This site asks a small helical protein to satisfy two kinds of chemistry at once. The target, a phage tail protein from Variovorax, presents loops where aromatic rings and prolines sit among charged side chains, mostly basic in one loop and mostly acidic in another. A binder has to cover the greasy surface and also offer partners to the charges, since a charge buried without one is costly. Every structure and every verdict on binding below is computed; nothing has been measured in the laboratory.

Target sequence: MAITLSLAGTKLDLPNDLIWTNELTWSPISQRAGYSIEGALIVDRFKRLSGRPITLVGNEKRSWTRRSVLQSLQAWAALENDPVFSLNLRGTVYQVIFDLGQEGTNAVVGEPVFPFDELQPEDPYCSVELRFLEY

Starting binder, 93 residues: GRREEARERLIDTFLIAYENEDNLDMFFEFIINFAKKEGDPNVERFKRLHEYSKKLRRQGVSAEEAVRRLEREKPERWEAMVDGFREMMERRR

Predicted complex (target, then binder):
């Protein structure tokens, strides 16, 4: 089943076997609990309205991606107008931004399969990681 | 020698790429596109190897057995691909 990322009618096809590694590691509810001096339970809850992480991961043998696709993703992640992308993840569409982290960590990672001196747009890359936040 | 190194690397990479049909397509397309740019007369042989490799994979043949079958059943095409891969490695060092 296909995985695609779209911006303004332009679509990039992503490897269809990427793994969503953090699908079940996030809750919209933030909770803090403690006890009063009298011993009564006190619970504060806060609902997060957005920011669910979506991290798609390959490995050395999975989800090879052409260099040109990774370069396009990197260019999209660097756009200054802060666009929101449509991620179609196997039939479910999420509105996402790239997750650059607090220090501007690269949201698009990969290694060339063949470590040639002069890499070409069609060269395969492996160990791909794509980091998004649902917006 | 260099041909033996190229054969070993071709096999190692094929074994990895074979695990996923899209990777296998990318692997062969990478080699075929280089061969086309260089005017290699064996481009059609590489395309036939690509299609046979996909057939074997779809039949459930293991990666290691697929290499053995390519070497045994399609030796002229396979050896041409070893030579083409060696040329690519030398040209793109």
């Amino acid at each position: 089943m296909a995985i695609t990322l779209s911006l303004a009618g332009t679509k990039l096809d992503l490897p269809n076997d990427l793994i969503w590694t953090n699908e079940l590691t996030w809750s919209p509810i933030s909770q803090r609990a403690g006890y009063s001096i009298e011993g009564a339970l006190i619970v504060d809850r806060f609902k997060r309205l957005s920011g669910r992480p979506i991290t798609l991961v390959g490995n050395e043998k999975r989800s090879w991606t052409r260099r040109s696709v990774l370069q396009s993703l990197q260019a999209w992640a660097a756009l200054e107008n802060d666009p929101v992308f449509s991620l179609n993840l196997r039939g479910t569409v999420y509105q996402v931004i790239f997750d650059l982290g607090q220090e501007g960590t690269n949201a698009v990672v990969g290694e060339p399969v063949f470590p040639f001196d002069e890499l070409q747009p069609e060269d395969p890359y492996c160990s791909v990681e794509l980091r998004f936040l649902e917006y | 020698g260099r041909r033996e190194e190229a054969r070993e690397r071709l096999i190692d990479t094929f074994l990895i790429a074979y695990e996923n049909e899209d990777n296998l397509d990318m692997f062969f397309e990478f080699i075929i596109n280089f061969a086309k740019k260089e005017g290699d007369p064996n481009v059609e042989r590489f395309k036939r190897l690509h299609e046979y490799s996909k057939k074997l994979r779809r039949q459930g043949v293991s990666a290691e057995e697929a290499v053995r079958r390519l070497e045994r059943e399609k030796p002229e095409r396979w050896e041409a691909m070893v030579d083409g891969f060696r040329e690519m490695m030398e040209r793109r060092r």

On the target, K61, R62 and R66 surround W64. The nonpolar stretch V113, F114, P115 and F116 leads into the acids D117, E118, E122 and D123, and D17 lies in a separate loop. The starting binder meets them mainly with helices 1, 2 and 5. Each trial applies its mutations together to the parent, the best design so far, so a result belongs to the whole set.

### Trial 1: positions 16, 20 and 93

The mutations are I to Y at position 16, N to F at position 20 and R to K at position 93. In the parent, I16 on helix 1 lies against target K61 and W64. N20, in the loop after helix 1, hydrogen-bonds to D17, and R93, in the C-terminal tail, pairs backbone to backbone with D117.

The set is predicted to diminish binding, and the parent stays. The variant's placement is too uncertain to read new contacts. One likely factor is that the side chain of F20 cannot hydrogen-bond to D17 as N20 does.

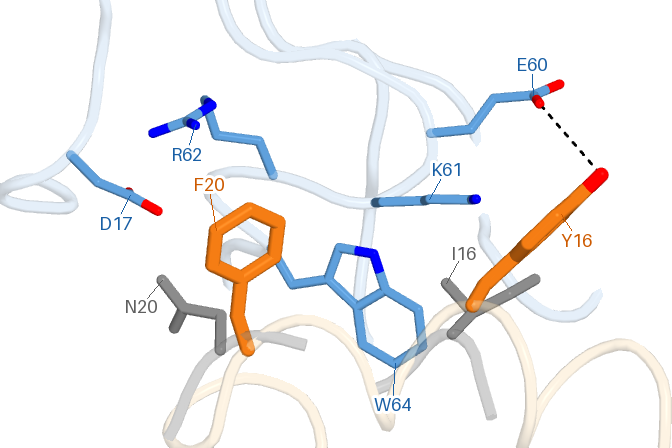
I to Y at position 16 and N to F at position 20, near target D17, E60, K61, R62 and W64; old side chains are gray, new ones orange and target residues blue. Only one of the repeated predictions is pictured each time, with dashes for its possible hydrogen bonds; the text follows the consensus of the predictions, so the two can differ.

### Trial 2: positions 89 and 92

On helix 5, M becomes Q at position 89 and R becomes E at position 92. M89 only grazes target F116. R92 lies along F116, and its side chain hydrogen-bonds to the backbone of E118 and forms a salt bridge with D123.

This pair is predicted to be tolerated, with binding essentially unchanged, so the parent stays. Q89 has no lasting contact, and E92 rests on P115 instead. Elsewhere, binder N33 gains a hydrogen bond to E122 and F34 reaches F116, while N20 loses D17. The gains may offset the lost salt bridge, but the contacts do not settle it.

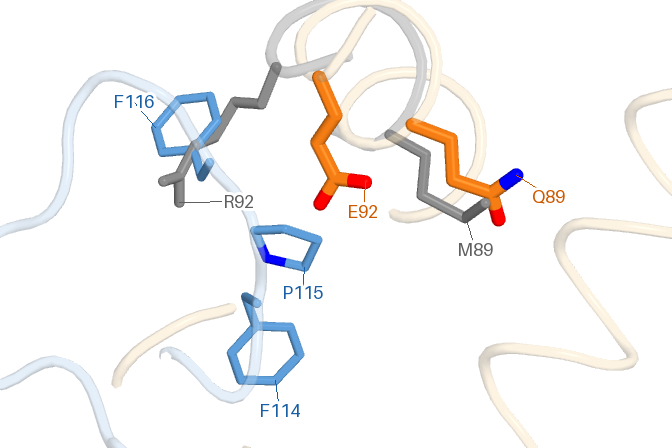
R to E at position 92 and M to Q at position 89, near target F114, P115 and F116, with the old binder laid onto the new pose.

### Trial 3: positions 22, 26 and 92

D becomes E at position 22, M becomes L at position 26 and R becomes Y at position 92. On helix 2, D22 just reaches target N16, and M26 covers W64, T65, R66 and P124. R92 has the contacts described in trial 2.

The combination is computed to be strongly unfavorable, and the parent stays. No dependable arrangement emerges, so the new side chains cannot be placed. Y92 cannot form R92's salt bridge, but neither can the E92 of trial 2, so that loss alone does not explain the drop.

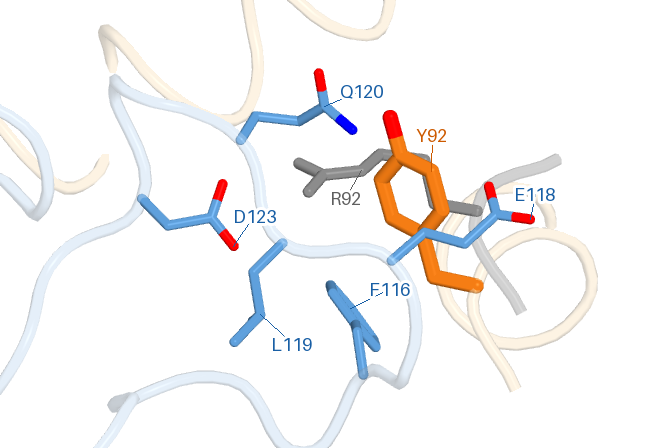
R to Y at position 92, near target F116, E118, L119, Q120 and D123.

### Trial 4: positions 9, 11 and 85

R becomes Q at position 9, I becomes T at position 11 and F becomes H at position 85. R9, on helix 1, skims target F114, I11 has no steady contact, and F85 on helix 5 rests against F114.

The trio is predicted to be helpful, and all three mutations carry forward in a new parent. H85 still rests on F114, Q9 skims F114, P115 and F116, and T11 remains without contact. Nearby, I16 trades W64 for E60, M88 reaches F116 and F30 reaches E122. H85 may help by keeping an aromatic ring at F114, though the three mutations are not separated.

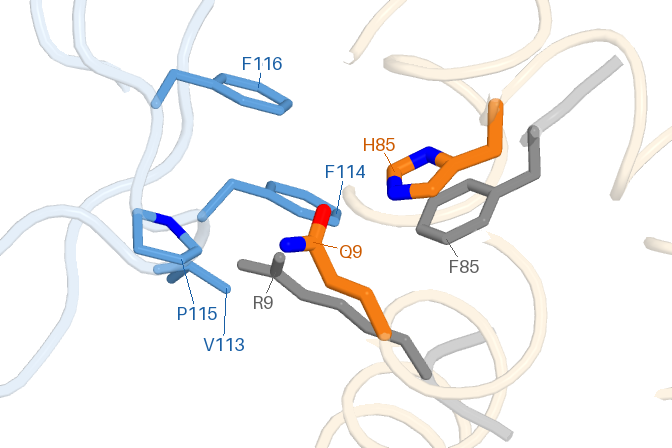
R to Q at position 9 and F to H at position 85, near target V113, F114, P115 and F116.

### Trial 5: positions 16, 23 and 26

I becomes A at position 16, N becomes S at position 23 and M becomes L at position 26. I16 now touches target E60 and K61. N23, on helix 2, lies against W64 while its side chain hydrogen-bonds to the backbone of K61 and W64. M26 covers W64, T65, R66 and P124.

By the score this set is far inferior, and the parent stays. The model gives no trustworthy interface for it. S23 is smaller than N23 and may offer W64 less surface, but the contacts cannot confirm this.

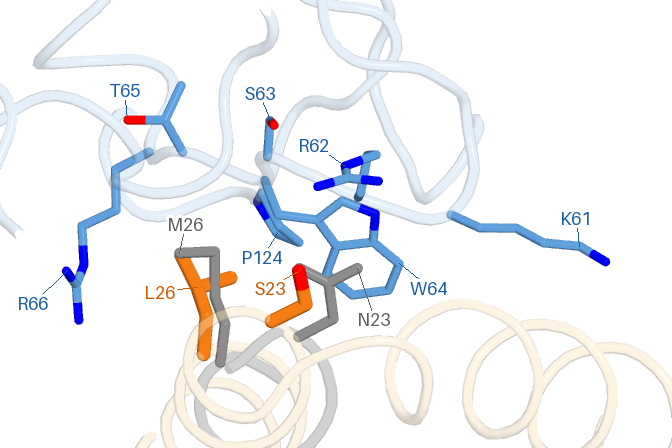
M to L at position 26 and N to S at position 23, near target K61, R62, S63, W64, T65, R66 and P124.

### Trial 6: positions 26, 30 and 85

M becomes Y at position 26, F becomes H at position 30 and H becomes Y at position 85. M26 covers target W64, T65, R66 and P124. F30, on helix 2, spans F114, F116, E122, D123 and P124, and H85 rests on F114.

The set is predicted to be harmful, and the parent stays. Y26 keeps W64 and P124 and hydrogen-bonds to the backbone of E122. H30 gains a hydrogen bond to D123 but loses F116, which Y85 now touches. Binder E29 and R92 lose salt bridges with R66 and E122, a loss of charge pairing that the new polar contacts may not repay.

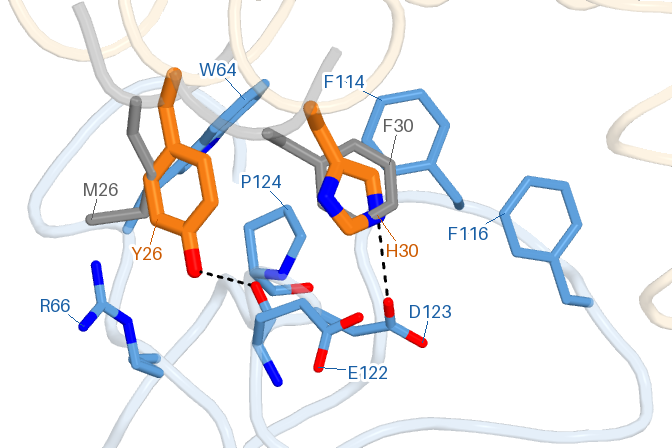
F to H at position 30 and M to Y at position 26, near target W64, R66, F114, F116, E122, D123 and P124.

### Trial 7: positions 16, 27 and 88

I becomes V at position 16, F becomes I at position 27 and M becomes F at position 88. I16 touches target E60 and K61, F27 on helix 2 rests on F114, and M88 on helix 5 rests on F116.

These mutations are predicted to be severely damaging, and the parent stays. The binder's position is left unresolved, so no replacement contacts can be described. I27 lacks the aromatic ring that F27 sets against F114, which may contribute.

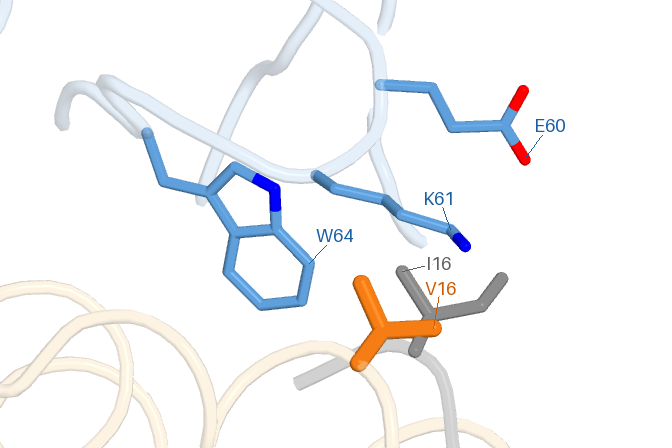
I to V at position 16, near target E60, K61 and W64.

### Trial 8: positions 19, 30 and 88

E becomes W at position 19, F becomes E at position 30 and M becomes Q at position 88. E19, on helix 1, has no steady contact. F30 spans target F114, F116, E122, D123 and P124, and M88 rests on F116.

Binding is predicted to diminish greatly, and the parent stays. Again the model cannot place the variant with any certainty. E30 would bring a negative charge towards E122 and D123, so repulsion is a plausible cause.

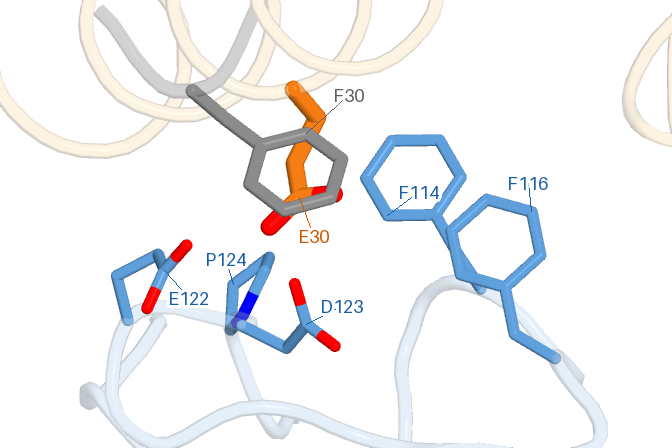
F to E at position 30, near target F114, F116, E122, D123 and P124.

### Trial 9: positions 30, 37 and 93

F becomes L at position 30, K becomes E at position 37 and R becomes Y at position 93. F30 has the broad contacts given in trial 8. K37, on helix 2, lightly touches target E122, and R93 lightly touches D117.

The set is computed to be unfavorable, and the parent stays. L30 keeps only F114, while Y93 reaches P115 and F116. M26 loses T65 and R66, and R92 loses its salt bridge with E122. E37 now sits near E122, where like charges probably repel.

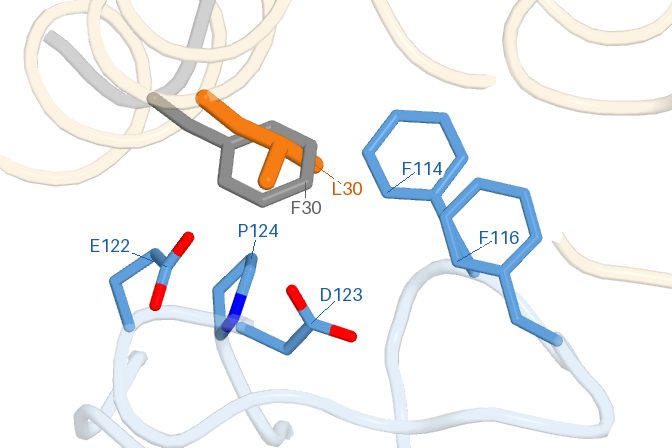
F to L at position 30, near target F114, F116, E122, D123 and P124.

### Trial 10: positions 13 and 33

T becomes A at position 13 and N becomes E at position 33. T13, on helix 1, rests against target F114, while N33 on helix 2 has no steady contact.

The pair is predicted to boost binding by a large margin, and both mutations carry forward in a new parent. A13 still rests on F114, I16 regains W64, and E33 forms a salt bridge with R66, though E29 loses its own. A13 may help by removing a polar group near F114. Because the salt bridge only changes hands, much of the gain remains unexplained.

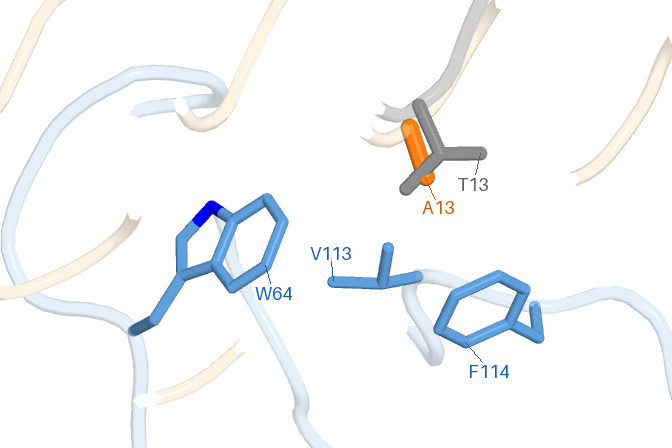
T to A at position 13, near target W64, V113 and F114.

### Trial 11: positions 20, 26 and 88

N becomes Y at position 20, M becomes Q at position 26 and M becomes N at position 88. N20 hydrogen-bonds to target D17, M26 covers W64, T65, R66 and P124, and M88 rests on F116.

By the score the result is far inferior, and the parent stays. Y20 leaves D17 for K61 and R62, with a hydrogen bond to R62. N88 still touches F116. Q26 keeps only W64, including a hydrogen bond to its backbone, and its polar side chain probably suits this greasy patch less well than M26.

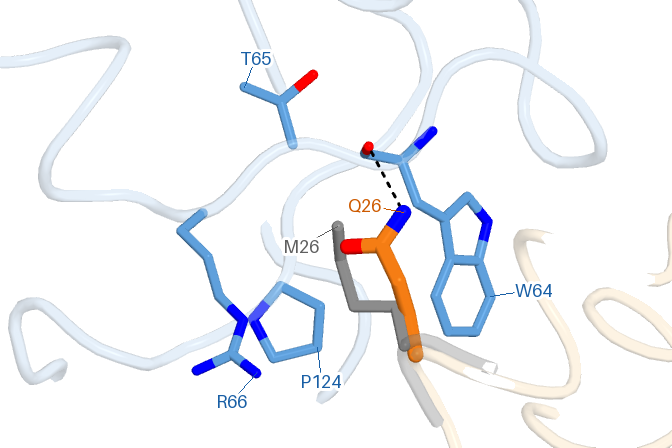
M to Q at position 26, near target W64, T65, R66 and P124.

### Trial 12: positions 19, 22 and 30

E becomes D at position 19, D becomes A at position 22 and F becomes G at position 30. E19 now lies against target K61, D22 just reaches N16, and F30 spans F114, F116, E122, D123 and P124.

The set is predicted to be very harmful, and the parent stays. D19 gains a salt bridge with K61, and E29 and K37 gain others with R66 and E122, although E33 loses R66. A22 and G30 have no steady contact. G30 has no side chain to cover F114 and F116, which probably outweighs the added charge pairs.

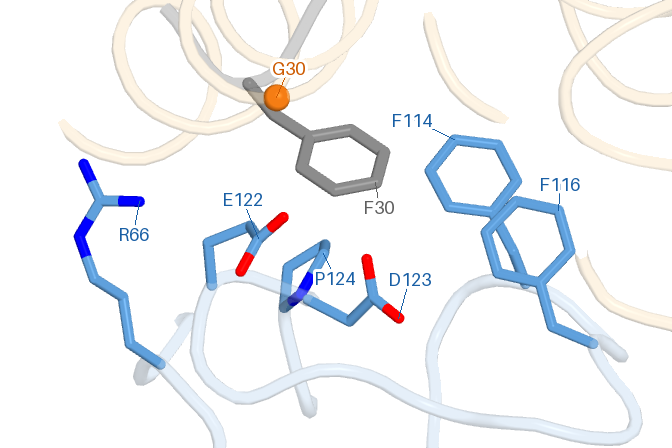
F to G at position 30, near target R66, F114, F116, E122, D123 and P124.

### Trial 13: positions 16, 26 and 33

I becomes A at position 16, M becomes F at position 26 and E becomes N at position 33. I16 touches target E60, K61 and W64, M26 covers W64, T65, R66 and P124, and E33 has its salt bridge with R66.

The trio is predicted to be harmless, neither better nor worse overall, and the parent stays. A16 keeps only K61, and N33 has no steady contact. F26 holds all four of M26's partners, perhaps because it too is large and nonpolar.

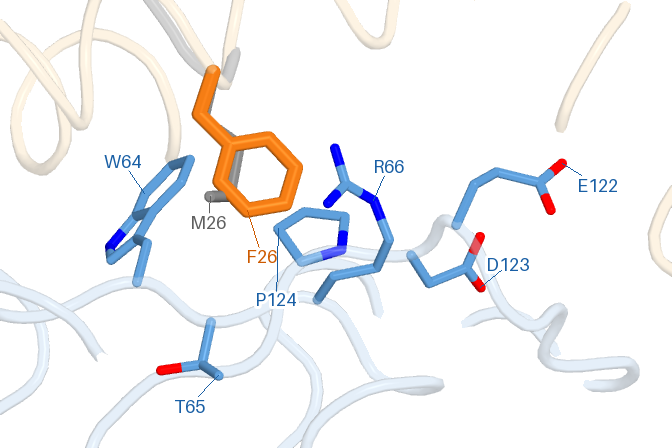
M to F at position 26, near target W64, T65, R66, E122, D123 and P124.

### Trial 14: positions 26, 52 and 85

M becomes F at position 26, Y becomes L at position 52 and H becomes N at position 85. M26 has the same four partners, Y52 on helix 3 has no steady contact, and H85 rests on target F114 and F116.

The set is predicted to be badly damaging, and the parent stays. F26 again keeps its partners, and L52 touches nothing. N85 only skims F114 and F116, E33 loses R66, and R92 loses the backbone of E118. The missing aromatic ring at position 85 is a likely contributor.

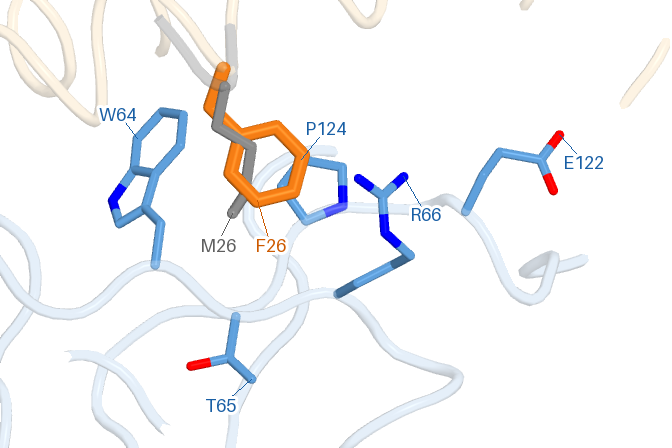
M to F at position 26, near target W64, T65, R66, E122 and P124.

### Trial 15: positions 22 and 23

D becomes Q at position 22 and N becomes T at position 23. D22 just reaches target N16. N23 lies against W64 and hydrogen-bonds to the backbone of K61 and W64.

The pair is computed to be neutral, and the parent stays. Q22 hydrogen-bonds to N16 and D17, while T23 keeps the bond to the backbone of K61 and touches K61 and W64. N20 loses D17, and R92 loses the backbone of E118. The new polar contacts may roughly balance those lost.

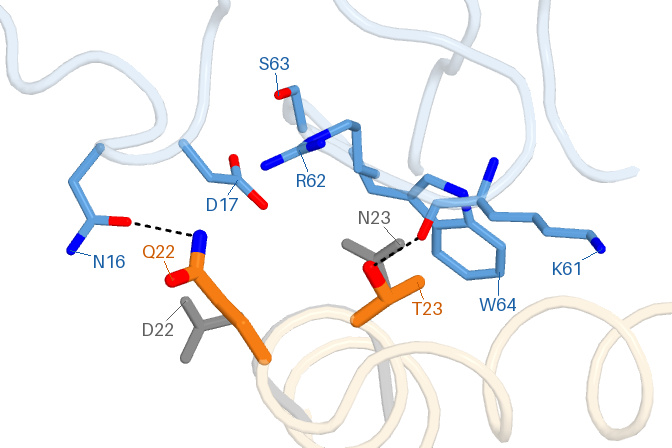
N to T at position 23 and D to Q at position 22, near target N16, D17, K61, R62, S63 and W64.

### Trial 16: positions 27, 29 and 33

F becomes Y at position 27, E becomes D at position 29 and E becomes S at position 33. F27 rests on target F114, E29 lightly touches R66, and E33 forms a salt bridge with R66.

The set is inferior by the score, and the parent stays. Y27 and D29 keep their partners, but S33 has no steady contact. Trial 13 loses the same salt bridge without a predicted penalty, so that loss is not enough by itself. The polar group that Y27 adds near F114 may also count.

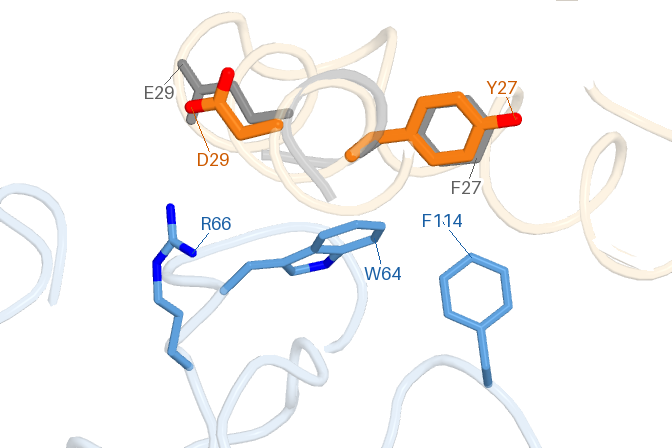
F to Y at position 27 and E to D at position 29, near target W64, R66 and F114.

### Trial 17: positions 16, 26 and 34

I becomes A at position 16, M becomes L at position 26 and F becomes Q at position 34. I16 touches target E60, K61 and W64, M26 covers W64, T65, R66 and P124, and F34 on helix 2 has no steady contact.

The trio is predicted to be advantageous, and all three mutations carry forward in a new parent. A16 keeps K61, and L26 keeps all but R66. Q34 hydrogen-bonds to E122, a polar contact that F34's side chain could not make and a plausible source of help. K37 also gains a salt bridge with E122.

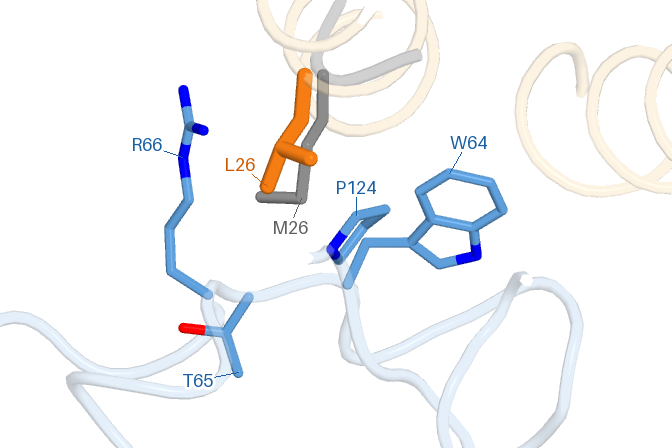
M to L at position 26, near target W64, T65, R66 and P124.

### Trial 18: positions 13, 16 and 92

A becomes F at position 13, A becomes E at position 16 and R becomes V at position 92. A13 rests on target F114 and A16 on K61. R92 touches F116 and Q120, forms salt bridges with E122 and D123, and hydrogen-bonds to the backbone of D117 and E118.

The set is predicted to be extremely harmful, and the parent stays. The computed pose is too doubtful to show what replaces these contacts. F13 is much bulkier than A13 and may crowd F114.

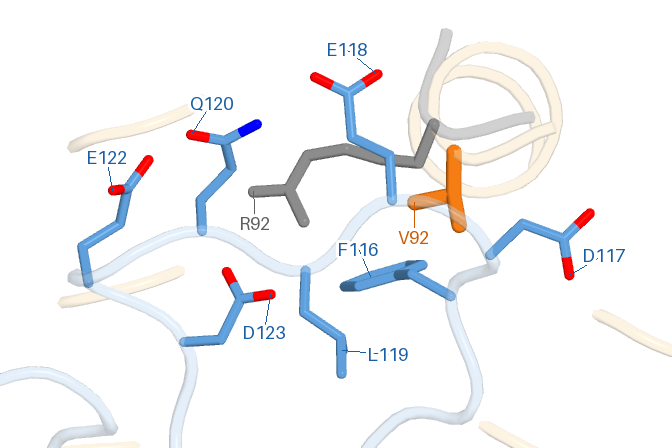
R to V at position 92, near target F116, D117, E118, L119, Q120, E122 and D123, with the variant laid onto the earlier design's pose.

### The best design

The parent from trial 17 is the best design, predicted to bind far better than the start. It carries Q9, T11, A13, A16, L26, E33, Q34 and H85.

Final binder: GRREEAREQLTDAFLAAYENEDNLDLFFEFIIEQAKKEGDPNVERFKRLHEYSKKLRRQGVSAEEAVRRLEREKPERWEAMVDGHREMMERRR

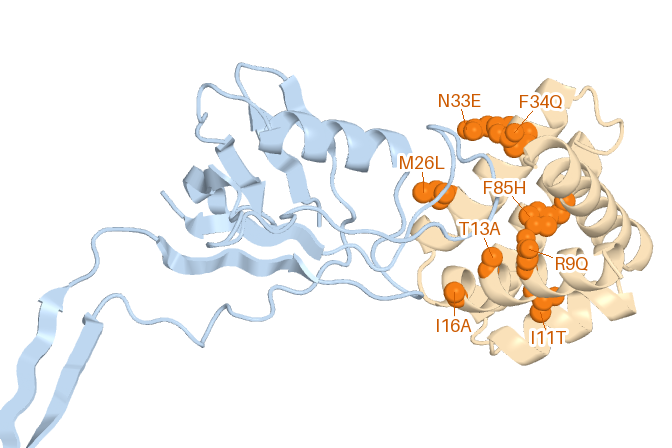
The whole final complex, with the target pale blue, the binder pale orange and the side chains that differ from the start as orange spheres.

### What this target wants from a binder

The predictions favor a greasy core on helices 2 and 5. F30 is its clearest member: H, E, L and G all appear in losing sets. F27 and M88 also belong to sets that lose whenever they change. Position 26 wants a large nonpolar side chain. L is in the best design and F is tolerated once, but both also appear in losing sets, so their neighbors matter. At position 85, H is favored over Y and N.

Helix 1 favors small side chains at positions 13 and 16, where A is carried forward. Bulkier or charged replacements there occur only in losing sets.

Around this core, charge and polarity should match the target. K37 and R92 suit the acids E122 and D123, although E at position 92 is tolerated once. Q34 offers E122 a hydrogen bond. E33 suits R66, but N there is also tolerated once. N20 and N23 serve the polar edge near D17 and K61, where T is an acceptable alternative at position 23.

The predictions advise against negative charge near E122 and D123, and against polar or missing side chains over W64, F114 and F116. Since mutations came in sets, these are preferences to test one at a time, not rules.